The target is a PIN domain-containing protein from Cyanobacteriota.

Target sequence: MTATSKTYFLDSNIWLYALLKNRQPTPEDFHKAQVSNDLIDAPGVVISIQVVNEVCVNLTKKARFNESQVQSLIQDFYNGCRVIASDQALLTLASETRDRYSLSFWDGLIVAAALTANVATLYSEDMQNNLRVFDQLTITNPFL

Starting minibinder sequence: MNVLELLERYEEEGYVAQWRARREAREEGYSPEAVKVIQDAQFMPPEVALAYLKEVLEEDERRR

In silico complex, binder last:
């Protein structure tokens, strides 16, 4: 069996650093934006419906996106990324993952989506850097 | 890809329009250097960015 092409999962904050305009960015904000833009531009980006929803909500609230802009953004995500759907197996895996690794409810769902996608790396700012999940997935903070 | 339309949407949609434009340019075969110009344009005055993007992207298109 040929090794899976290099793919990776991007958590919501990475998208927000890349896509949400910051009127008064600190130098650290610039660094995070640069790293995040490199990640969203690379091939093999994977996300979940939860990430799509979280980014859309933030752009609606913070960038005043109207629904036409939201619909265009959804199309952009599906054109540029592999979007993992939710189902019973994913929800159950999220529960098992939360129990094993003491993750929050919503973090467990993100990790389960990354596991389902069979990626080696989940890029996330808010989860434990270098956490190895089921000897399959490594959670990495790309800003460190 | 219409560079003027891209710059107008940049004013309205910010960095989302830039991400879309970079993806579309890659799909159309523009060089990585040309794609990077779109990202760099966000740090320029609009009239400078427009002229820069137009020249670089049109030159890259002619060489394809």
């Amino acid at each position: 069996m040929t090794a899976t092409s290099k793919t990776y999962f991007l958590d919501s904050n990475i998208w927000l650093y890349a896509l949400l305009k910051n009127r008064q960015p600190t130098p650290e904000d610039f660094h995070k934006a640069q790293v995040s833009n490199d990640l969203i531009d690379a091939p093999g980006v994977v996300i979940s419906i939860q990430v799509v929803n979280e980014v859309c909500v933030n752009l609606t609230k913070k960038a005043r996106f109207n629904e036409s802009q939201v619909q265009s953004l959804i199309q952009d995500f599906y054109n540029g990324c592999r979007v993992i759907a939710s189902d019973q197996a994913l929800l159950t895996l999220a529960s098992e993952t939360r129990d094993r690794y003491s993750l929050s409810f919503w973090d467990g769902l993100i990790v389960a989506a990354a596991l389902t996608a069979n990626v080696a790396t989940l890029y996330s700012e808010d989860m434990q850097n270098n956490l190895r999940v089921f000897d399959q997935l490594t959670i990495t903070n790309p800003f460190l | 890809m219409n560079v003027l339309e891209l710059l107008e949407r940049y004013e309205e949609e910010g960095y989302v329009a830039q991400w879309r434009a970079r993806r579309e340019a890659r799909e159309e075969g523009y060089s990585p250097e040309a794609v990077k110009v779109i990202q760099d344009a966000q740090f320029m005055p609009p009239e400078v960015a427009l002229a820069y993007l137009k020249e670089v992207l049109e030159e890259d298109e002619r060489r394809r």

All structures and binding effects described here are predicted by computation, not measured in a lab.

## Arg22Ala and Arg26Lys

Which way does predicted affinity move with Arg22Ala and Arg26Lys? Downward. In the starting binder, both arginines sit on helix 2 and form salt bridges with the target's Asp41, while Arg22 also hydrogen-bonds to target Asn37. Alanine can do neither, and lysine keeps the charge with less reach. The mutant cannot be placed reliably, and the starting binder remains the working design.

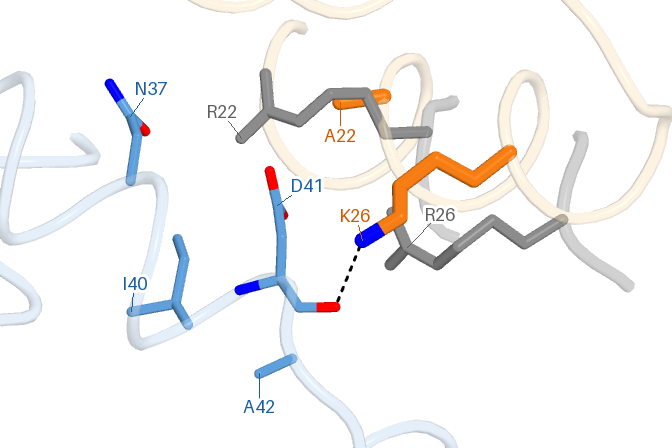
Arg22Ala and Arg26Lys near target Asn37 and Asp41, with old side chains in gray, new ones in orange and target residues in blue. Throughout, dashed lines are the polar contacts of just the one model drawn; the text follows the consensus of the predictions, so the two can differ.

## Arg22Phe

What happens to affinity when Arg22Phe is introduced? It is predicted to fall. No dependable binding arrangement emerges, but a phenyl ring cannot reproduce arginine's bonds to target Asn37 and Asp41. Bulk alone seems a poor match for this polar patch, and Arg22 stays.

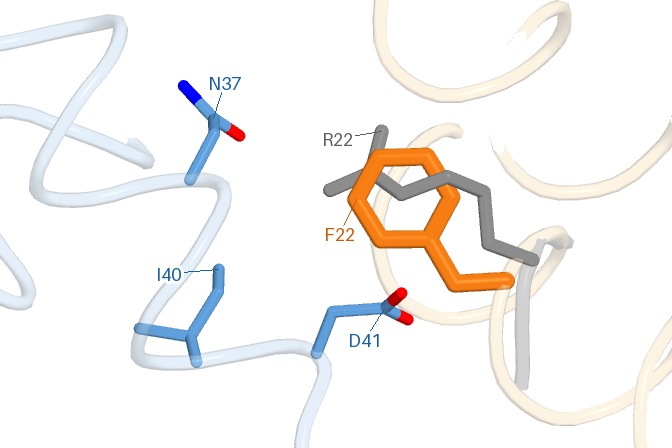
Arg22Phe beside target Asn37, Ile40 and Asp41.

## Val16Trp and Arg22Tyr

Is the predicted effect of Val16Trp with Arg22Tyr positive, negative or null? Negative. Val16, on helix 2, nestles against the target's hydrophobic Leu19, Phe65 and Leu73, where tryptophan may be too large. Tyrosine, meanwhile, removes the charge facing target Asp41. The mutant's placement is uncertain and either change could be responsible, so neither is kept.

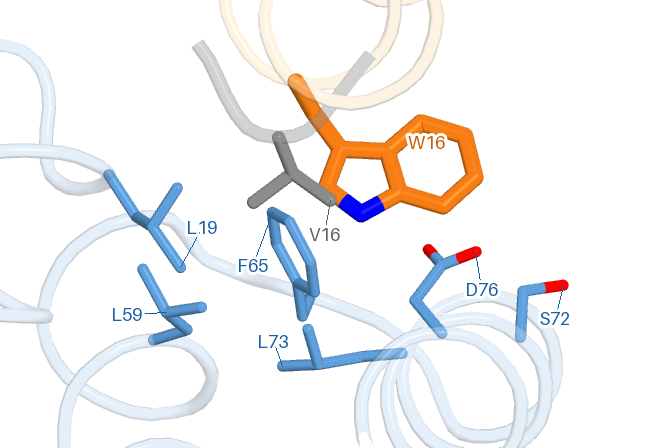
Val16Trp, laid onto the earlier design's pose, near target Leu19, Phe65 and Leu73.

## Arg23Gly

Compared with the working design, does Arg23Gly improve binding? No, predicted binding is on a par. This helix 2 position gives up a salt bridge to target Asp76 and contact with Asn79. A new salt bridge from binder Glu11 to the target's own Arg23 may compensate, or the lost contacts may simply be worth little. The change is not adopted.

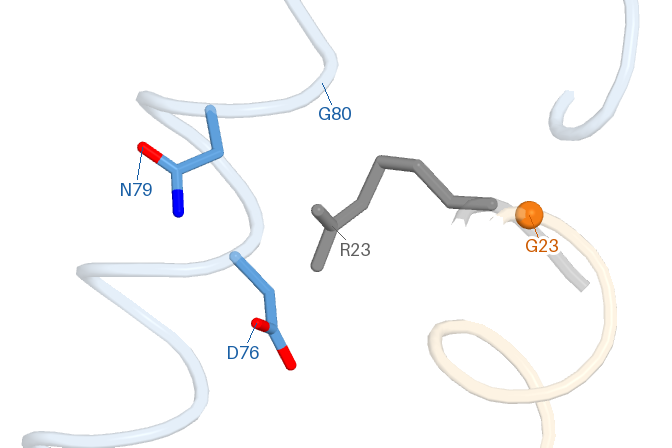
Arg23Gly near target Asp76, Asn79 and Gly80.

## Tyr15Ile

If we swap in Tyr15Ile, does the binder hold on any differently? Not really; the modelled hold is about the same. From helix 2, isoleucine rests against target Leu19, Leu20 and Lys21 as tyrosine does, suggesting that the ring is dispensable. Binder Tyr10 also reaches target Lys21, and binder Arg20 hydrogen-bonds to target Ser72, without a net benefit. Tyr15 stays.

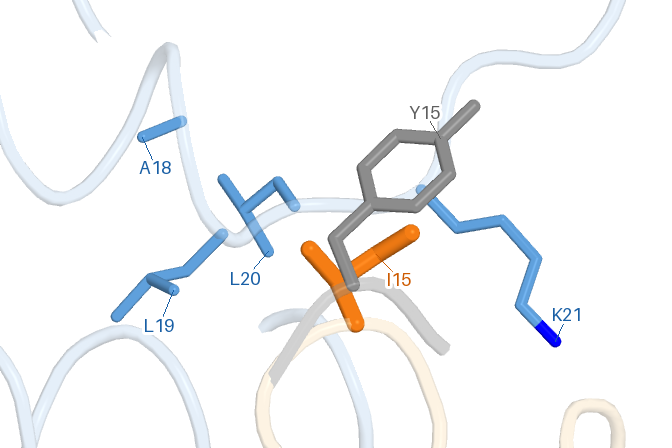
Tyr15Ile alongside target Ala18, Leu19, Leu20 and Lys21.

## Arg23Leu

What verdict does Arg23Leu earn? Favourable; predicted binding goes up. Leucine trades the salt bridge with target Asp76 for packing against Asp76 and Gly80. Since glycine brings no gain at binder position 23, the benefit probably comes from leucine's fit more than from removing the charge.

Elsewhere, binder Arg26 gains a hydrogen bond to the backbone of target Asp41, and binder Gln39 bonds to Asp41 and the backbone of target Asn37. Leu23 joins the working design.

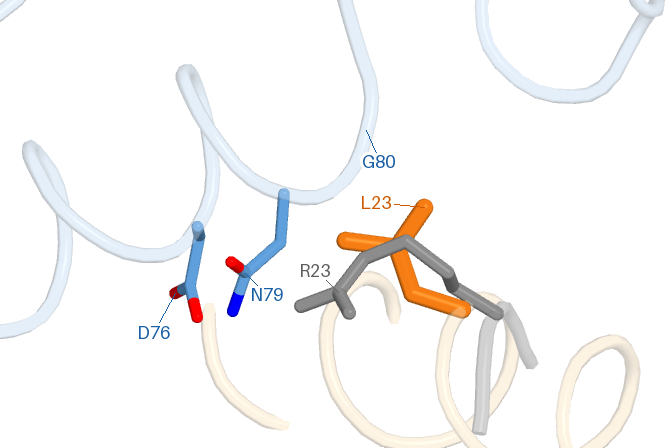
Arg23Leu beside target Asp76, Asn79 and Gly80.

## Arg26Lys and Gln39Glu

Where does computed affinity go with Arg26Lys and Gln39Glu? Down. Arg26 engages both the side chain and backbone of target Asp41, which lysine may struggle to match. Gln39, on helix 3, hydrogen-bonds to target Asp38 and Asp41, whose negative charges could repel glutamate. Without a trustworthy model of the complex, these remain chemical guesses. Both changes are dropped.

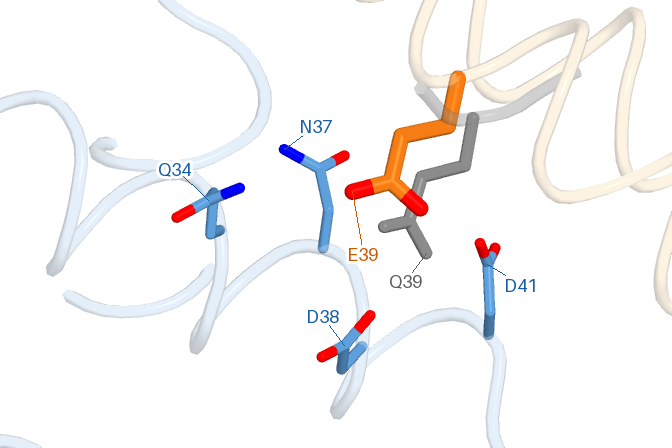
Gln39Glu near target Gln34, Asn37, Asp38 and Asp41.

## Lys36Arg

What does Lys36Arg do to affinity? Predicted affinity falls. Either side chain forms a salt bridge from helix 3 to target Asp38, and the mutant even adds one between binder Glu11 and target Lys21. The contacts don't explain the decline. Lys36 stays.

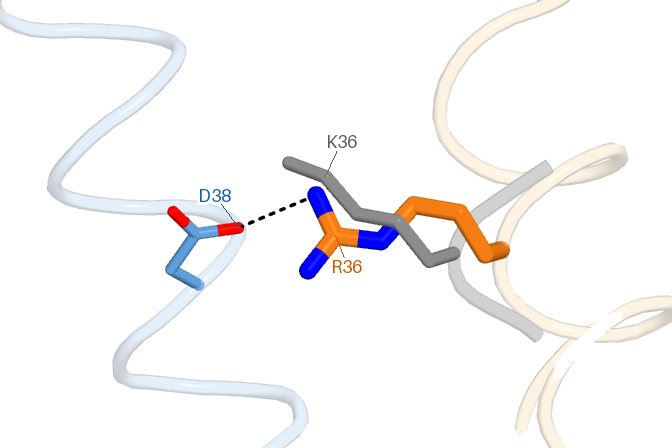
Lys36Arg next to target Asp38.

## Glu55Arg

Is Glu55Arg positive, negative or null for affinity? Positive, according to the prediction. Position 55 lies on helix 4, where neither side chain makes lasting contact with the target, though binder Glu13 newly meets target Gln69. A more positive binder might suit the site's aspartates, but no direct contact accounts for the gain. Arg55 is carried forward.

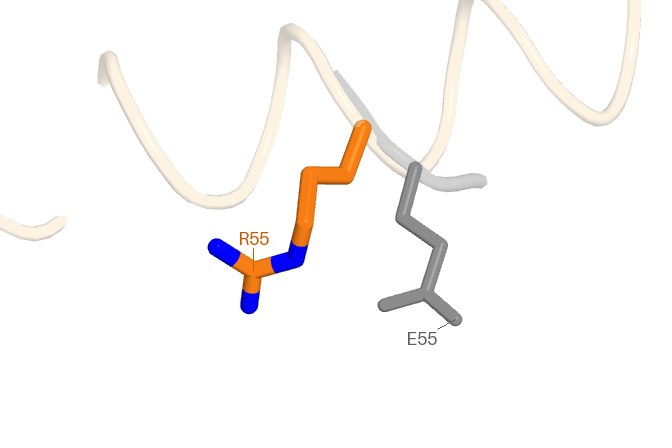
Glu55Arg, with no target residue close enough to be drawn.

## Arg20Lys

Does the Arg20Lys mutant bind better than the working design? No, predicted binding declines. Lysine preserves this helix 2 position's packing and salt bridge with target Asp76, and binder Trp19 picks up target Leu73. Arginine's broad, flat tip may pair better with the aspartate, although the contacts themselves reveal no cause. Arg20 is retained.

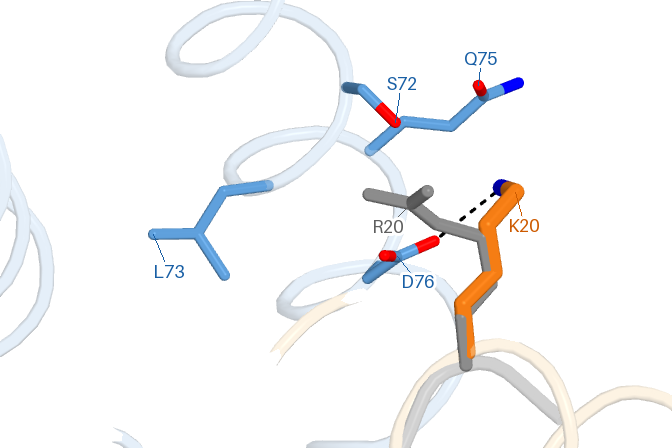
Arg20Lys near target Ser72, Leu73, Gln75 and Asp76.

## Gln39Glu

Does Gln39Glu on its own alter the binder's hold? Yes, it is predicted to hold far less well. Glutamine hydrogen-bonds to target Asp38, Asp41 and the backbone of Asn37. Glutamate has nearly the same shape, but carries a negative charge and has no side-chain hydrogen to donate. The mutant finds no convincing position on the target, plausibly because of repulsion, and is set aside.

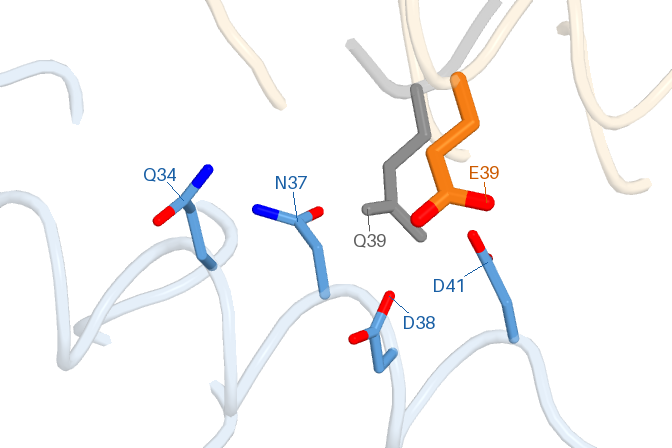
Gln39Glu among target Gln34, Asn37, Asp38 and Asp41.

## Gln42Arg

What is the verdict on Gln42Arg? Unfavourable; computed binding goes down. Gln42, on helix 3, hydrogen-bonds to target Asn37, whereas the longer arginine reaches the backbone of target Ala18. That looks like a poor trade, perhaps because a more flexible side chain costs more to hold still. Gln42 stays.

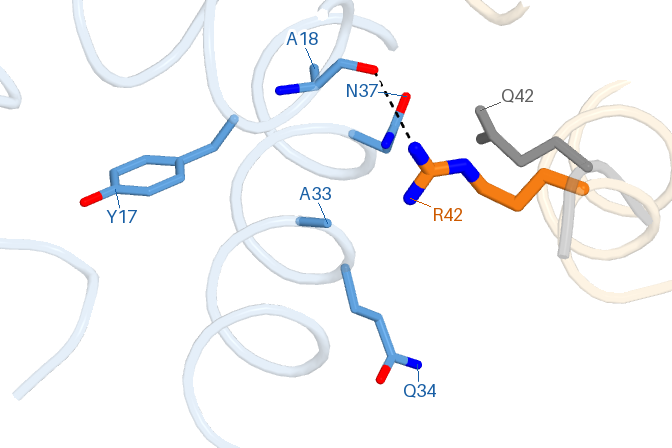
Gln42Arg near target Ala18, Gln34 and Asn37.

## Leu23Arg and Gln39Ala

In which direction do Leu23Arg and Gln39Ala move predicted affinity? Sharply downward. The restored arginine touches target Asn79 and Gly80 without recovering its salt bridge to Asp76. Alanine forfeits glutamine's bonds to target Asn37, Asp38 and Asp41. Binder Glu13 also loses target Gln69, and binder Gln42 loses Asn37. Both changes may contribute, and neither is kept.

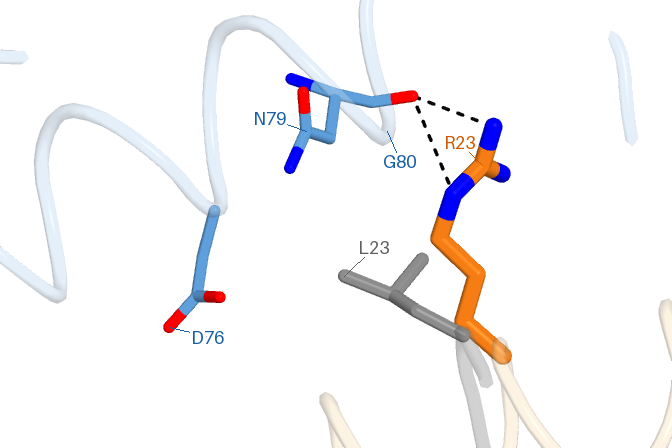
Leu23Arg beside target Asp76, Asn79 and Gly80.

## Gln39Met

What happens to affinity with Gln39Met? It is predicted to fall steeply. Methionine is close to glutamine in size and still lies against target Asn37, but the position's hydrogen bonds vanish, as does binder Glu13's contact with target Gln69. This suggests that filling the space is not enough without polar bonding. Gln39 remains.

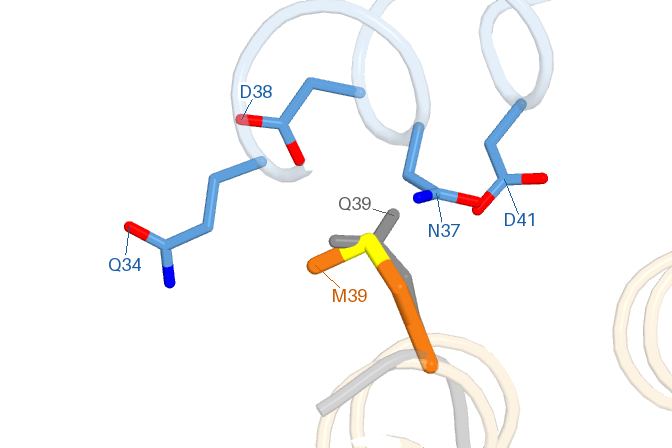
Gln39Met near target Gln34, Asn37, Asp38 and Asp41.

## Tyr15Arg and Gln18Tyr

Is the combined effect of Tyr15Arg and Gln18Tyr positive, negative or null? Strongly positive for predicted affinity. Arg15 keeps contact with target Leu19 and Lys21, gives up Ala18 and adds a hydrogen bond to the backbone of Tyr17. Arginine's long stem can pack while its tip donates a bond. Position 18, also on helix 2, has no consistent target partner before or after.

Binder Val16 and Trp19 gain contact with target Leu73, and binder Phe43 with target Gln34. The credit cannot be divided between the changes, and both enter the working design.

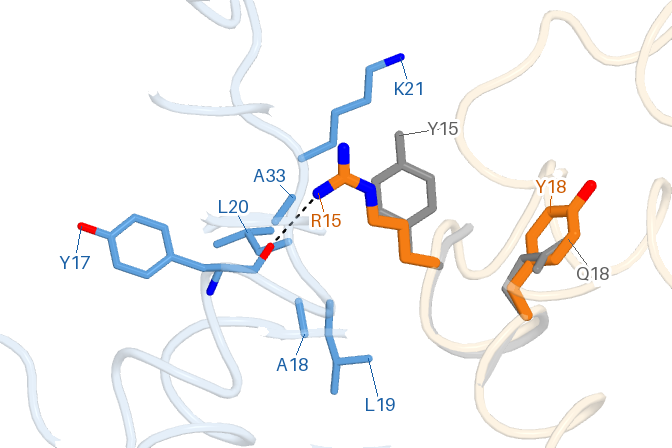
Tyr15Arg and Gln18Tyr near target Tyr17, Ala18, Leu19 and Lys21.

## Trp19Met and Phe43Asn

Do Trp19Met and Phe43Asn improve on the working design? No, predicted binding declines greatly. Trp19 spreads from helix 2 across target Trp15, Leu19, Ile40, Leu73, Asp76 and Phe77, while the slimmer methionine reaches only Leu19 and Ile40. On helix 3, Asn43 keeps target Phe30 but loses Ala33 and Gln34.

The binder shifts, its Leu23 leaving target Asp76 and its Gln39 losing bonds to target Asn37 and Asp41. Losing a large hydrophobic anchor is a plausible cause, though this pair doesn't isolate it. Both changes are discarded.

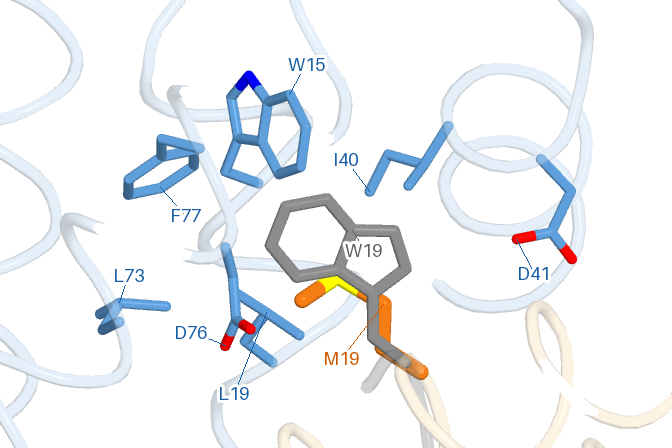
Trp19Met among target Trp15, Leu19, Ile40, Leu73 and Phe77.

## Arg15Tyr and Gln39Arg

With Arg15Tyr and Gln39Arg swapped in, is the hold any different? Not really; it is predicted to be much as before. Tyr15 lies against target Leu19, Leu20 and Lys21 but lacks the backbone bond to Tyr17. Arg39 touches target Asn37, hydrogen-bonds to Gln34 and forms a salt bridge with Asp38.

Meanwhile, binder Lys36 loses its own bridge to Asp38, and binder Trp19 and Phe43 lose target Leu73 and Gln34, respectively. Gains and losses may cancel, and the working design is unchanged.

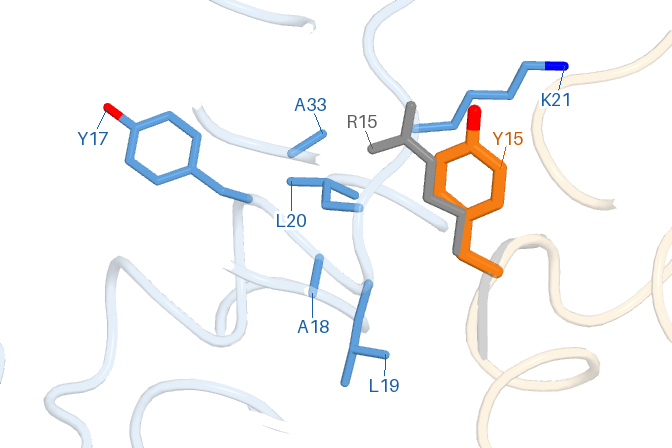
Arg15Tyr alongside target Tyr17, Leu19, Leu20 and Lys21.

## Val37Arg and Phe43Asn

How should we judge Val37Arg with Phe43Asn? Favourably; predicted binding rises. Binder position 37, on helix 3, makes no stable target contact with either side chain, and Asn43 gives up phenylalanine's packing against target Phe30, Ala33 and Gln34.

Binder Trp19 gains target Cys81 and binder Gln39 bonds to Gln34, while binder Arg15 loses its bond to target Tyr17 and binder Val16 loses target Leu73. These exchanges don't clearly explain the improvement, though added positive charge may help. Both changes are carried forward.

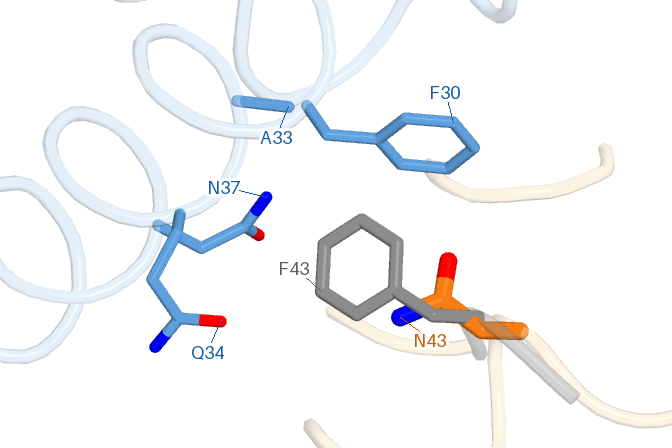
Phe43Asn near target Phe30, Ala33, Gln34 and Asn37.

## Glu13Lys

Which way does Glu13Lys send predicted affinity? Far downward. Glu13, on helix 1, rests against target Phe65 and Gln69. Lysine maintains neither contact, and binder Trp19 loses target Cys81. Extra positive charge apparently does not help everywhere, and here it may disturb a useful local fit. Glu13 stays.

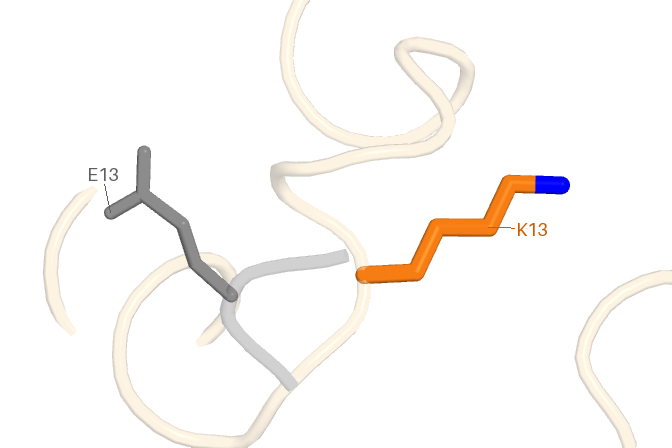
Glu13Lys, with the old binder laid onto the new pose and no target residue close enough to be drawn.

## What this target wants from a binder

The best design overall carries Tyr15Arg, Gln18Tyr, Arg23Leu, Val37Arg, Phe43Asn and Glu55Arg. It is predicted to bind far better than the starting binder, and its interface is modelled with confidence.

Final sequence: MNVLELLERYEEEGRVAYWRARLEAREEGYSPEAVKRIQDAQNMPPEVALAYLKRVLEEDERRR

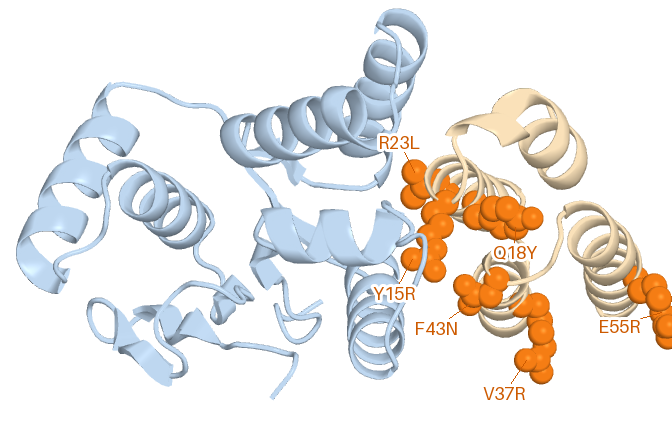
The whole final complex, with the target in pale blue, the binder in pale orange and side chains that differ from the start as orange spheres.

The predictions favour a hydrophobic centre on the binder's helix 2. A large aromatic at 19 covers the target patch around Trp15, Ile40 and Phe77, a compact valine at 16 meets target Leu19 and Phe65, and leucine at 23 lies over target Asp76 and Gly80. Nearby, they favour keeping binder Glu13 and adding Arg15 with Tyr18, although position 15 accepts varied side chains.

For the target's aspartates, the predictions favour positive charges and hydrogen-bond donors: binder Arg20 for Asp76, Arg22 and Arg26 for Asp41, and Lys36 for Asp38. Binder Gln39 and Gln42 complete the network around target Asn37, with arginine at 39 tolerated in a paired change. Away from direct contact, Arg55 is favoured, as is Arg37 together with Asn43.

The predictions argue against acidic or nonpolar side chains at binder position 39, uncharged ones at 22, lysine at 13, arginine at 42 and, probably, a smaller residue at 19. Even exchanging lysine and arginine at 20 or 36 lowers predicted affinity, so a preserved salt bridge is no guarantee of an equally good design.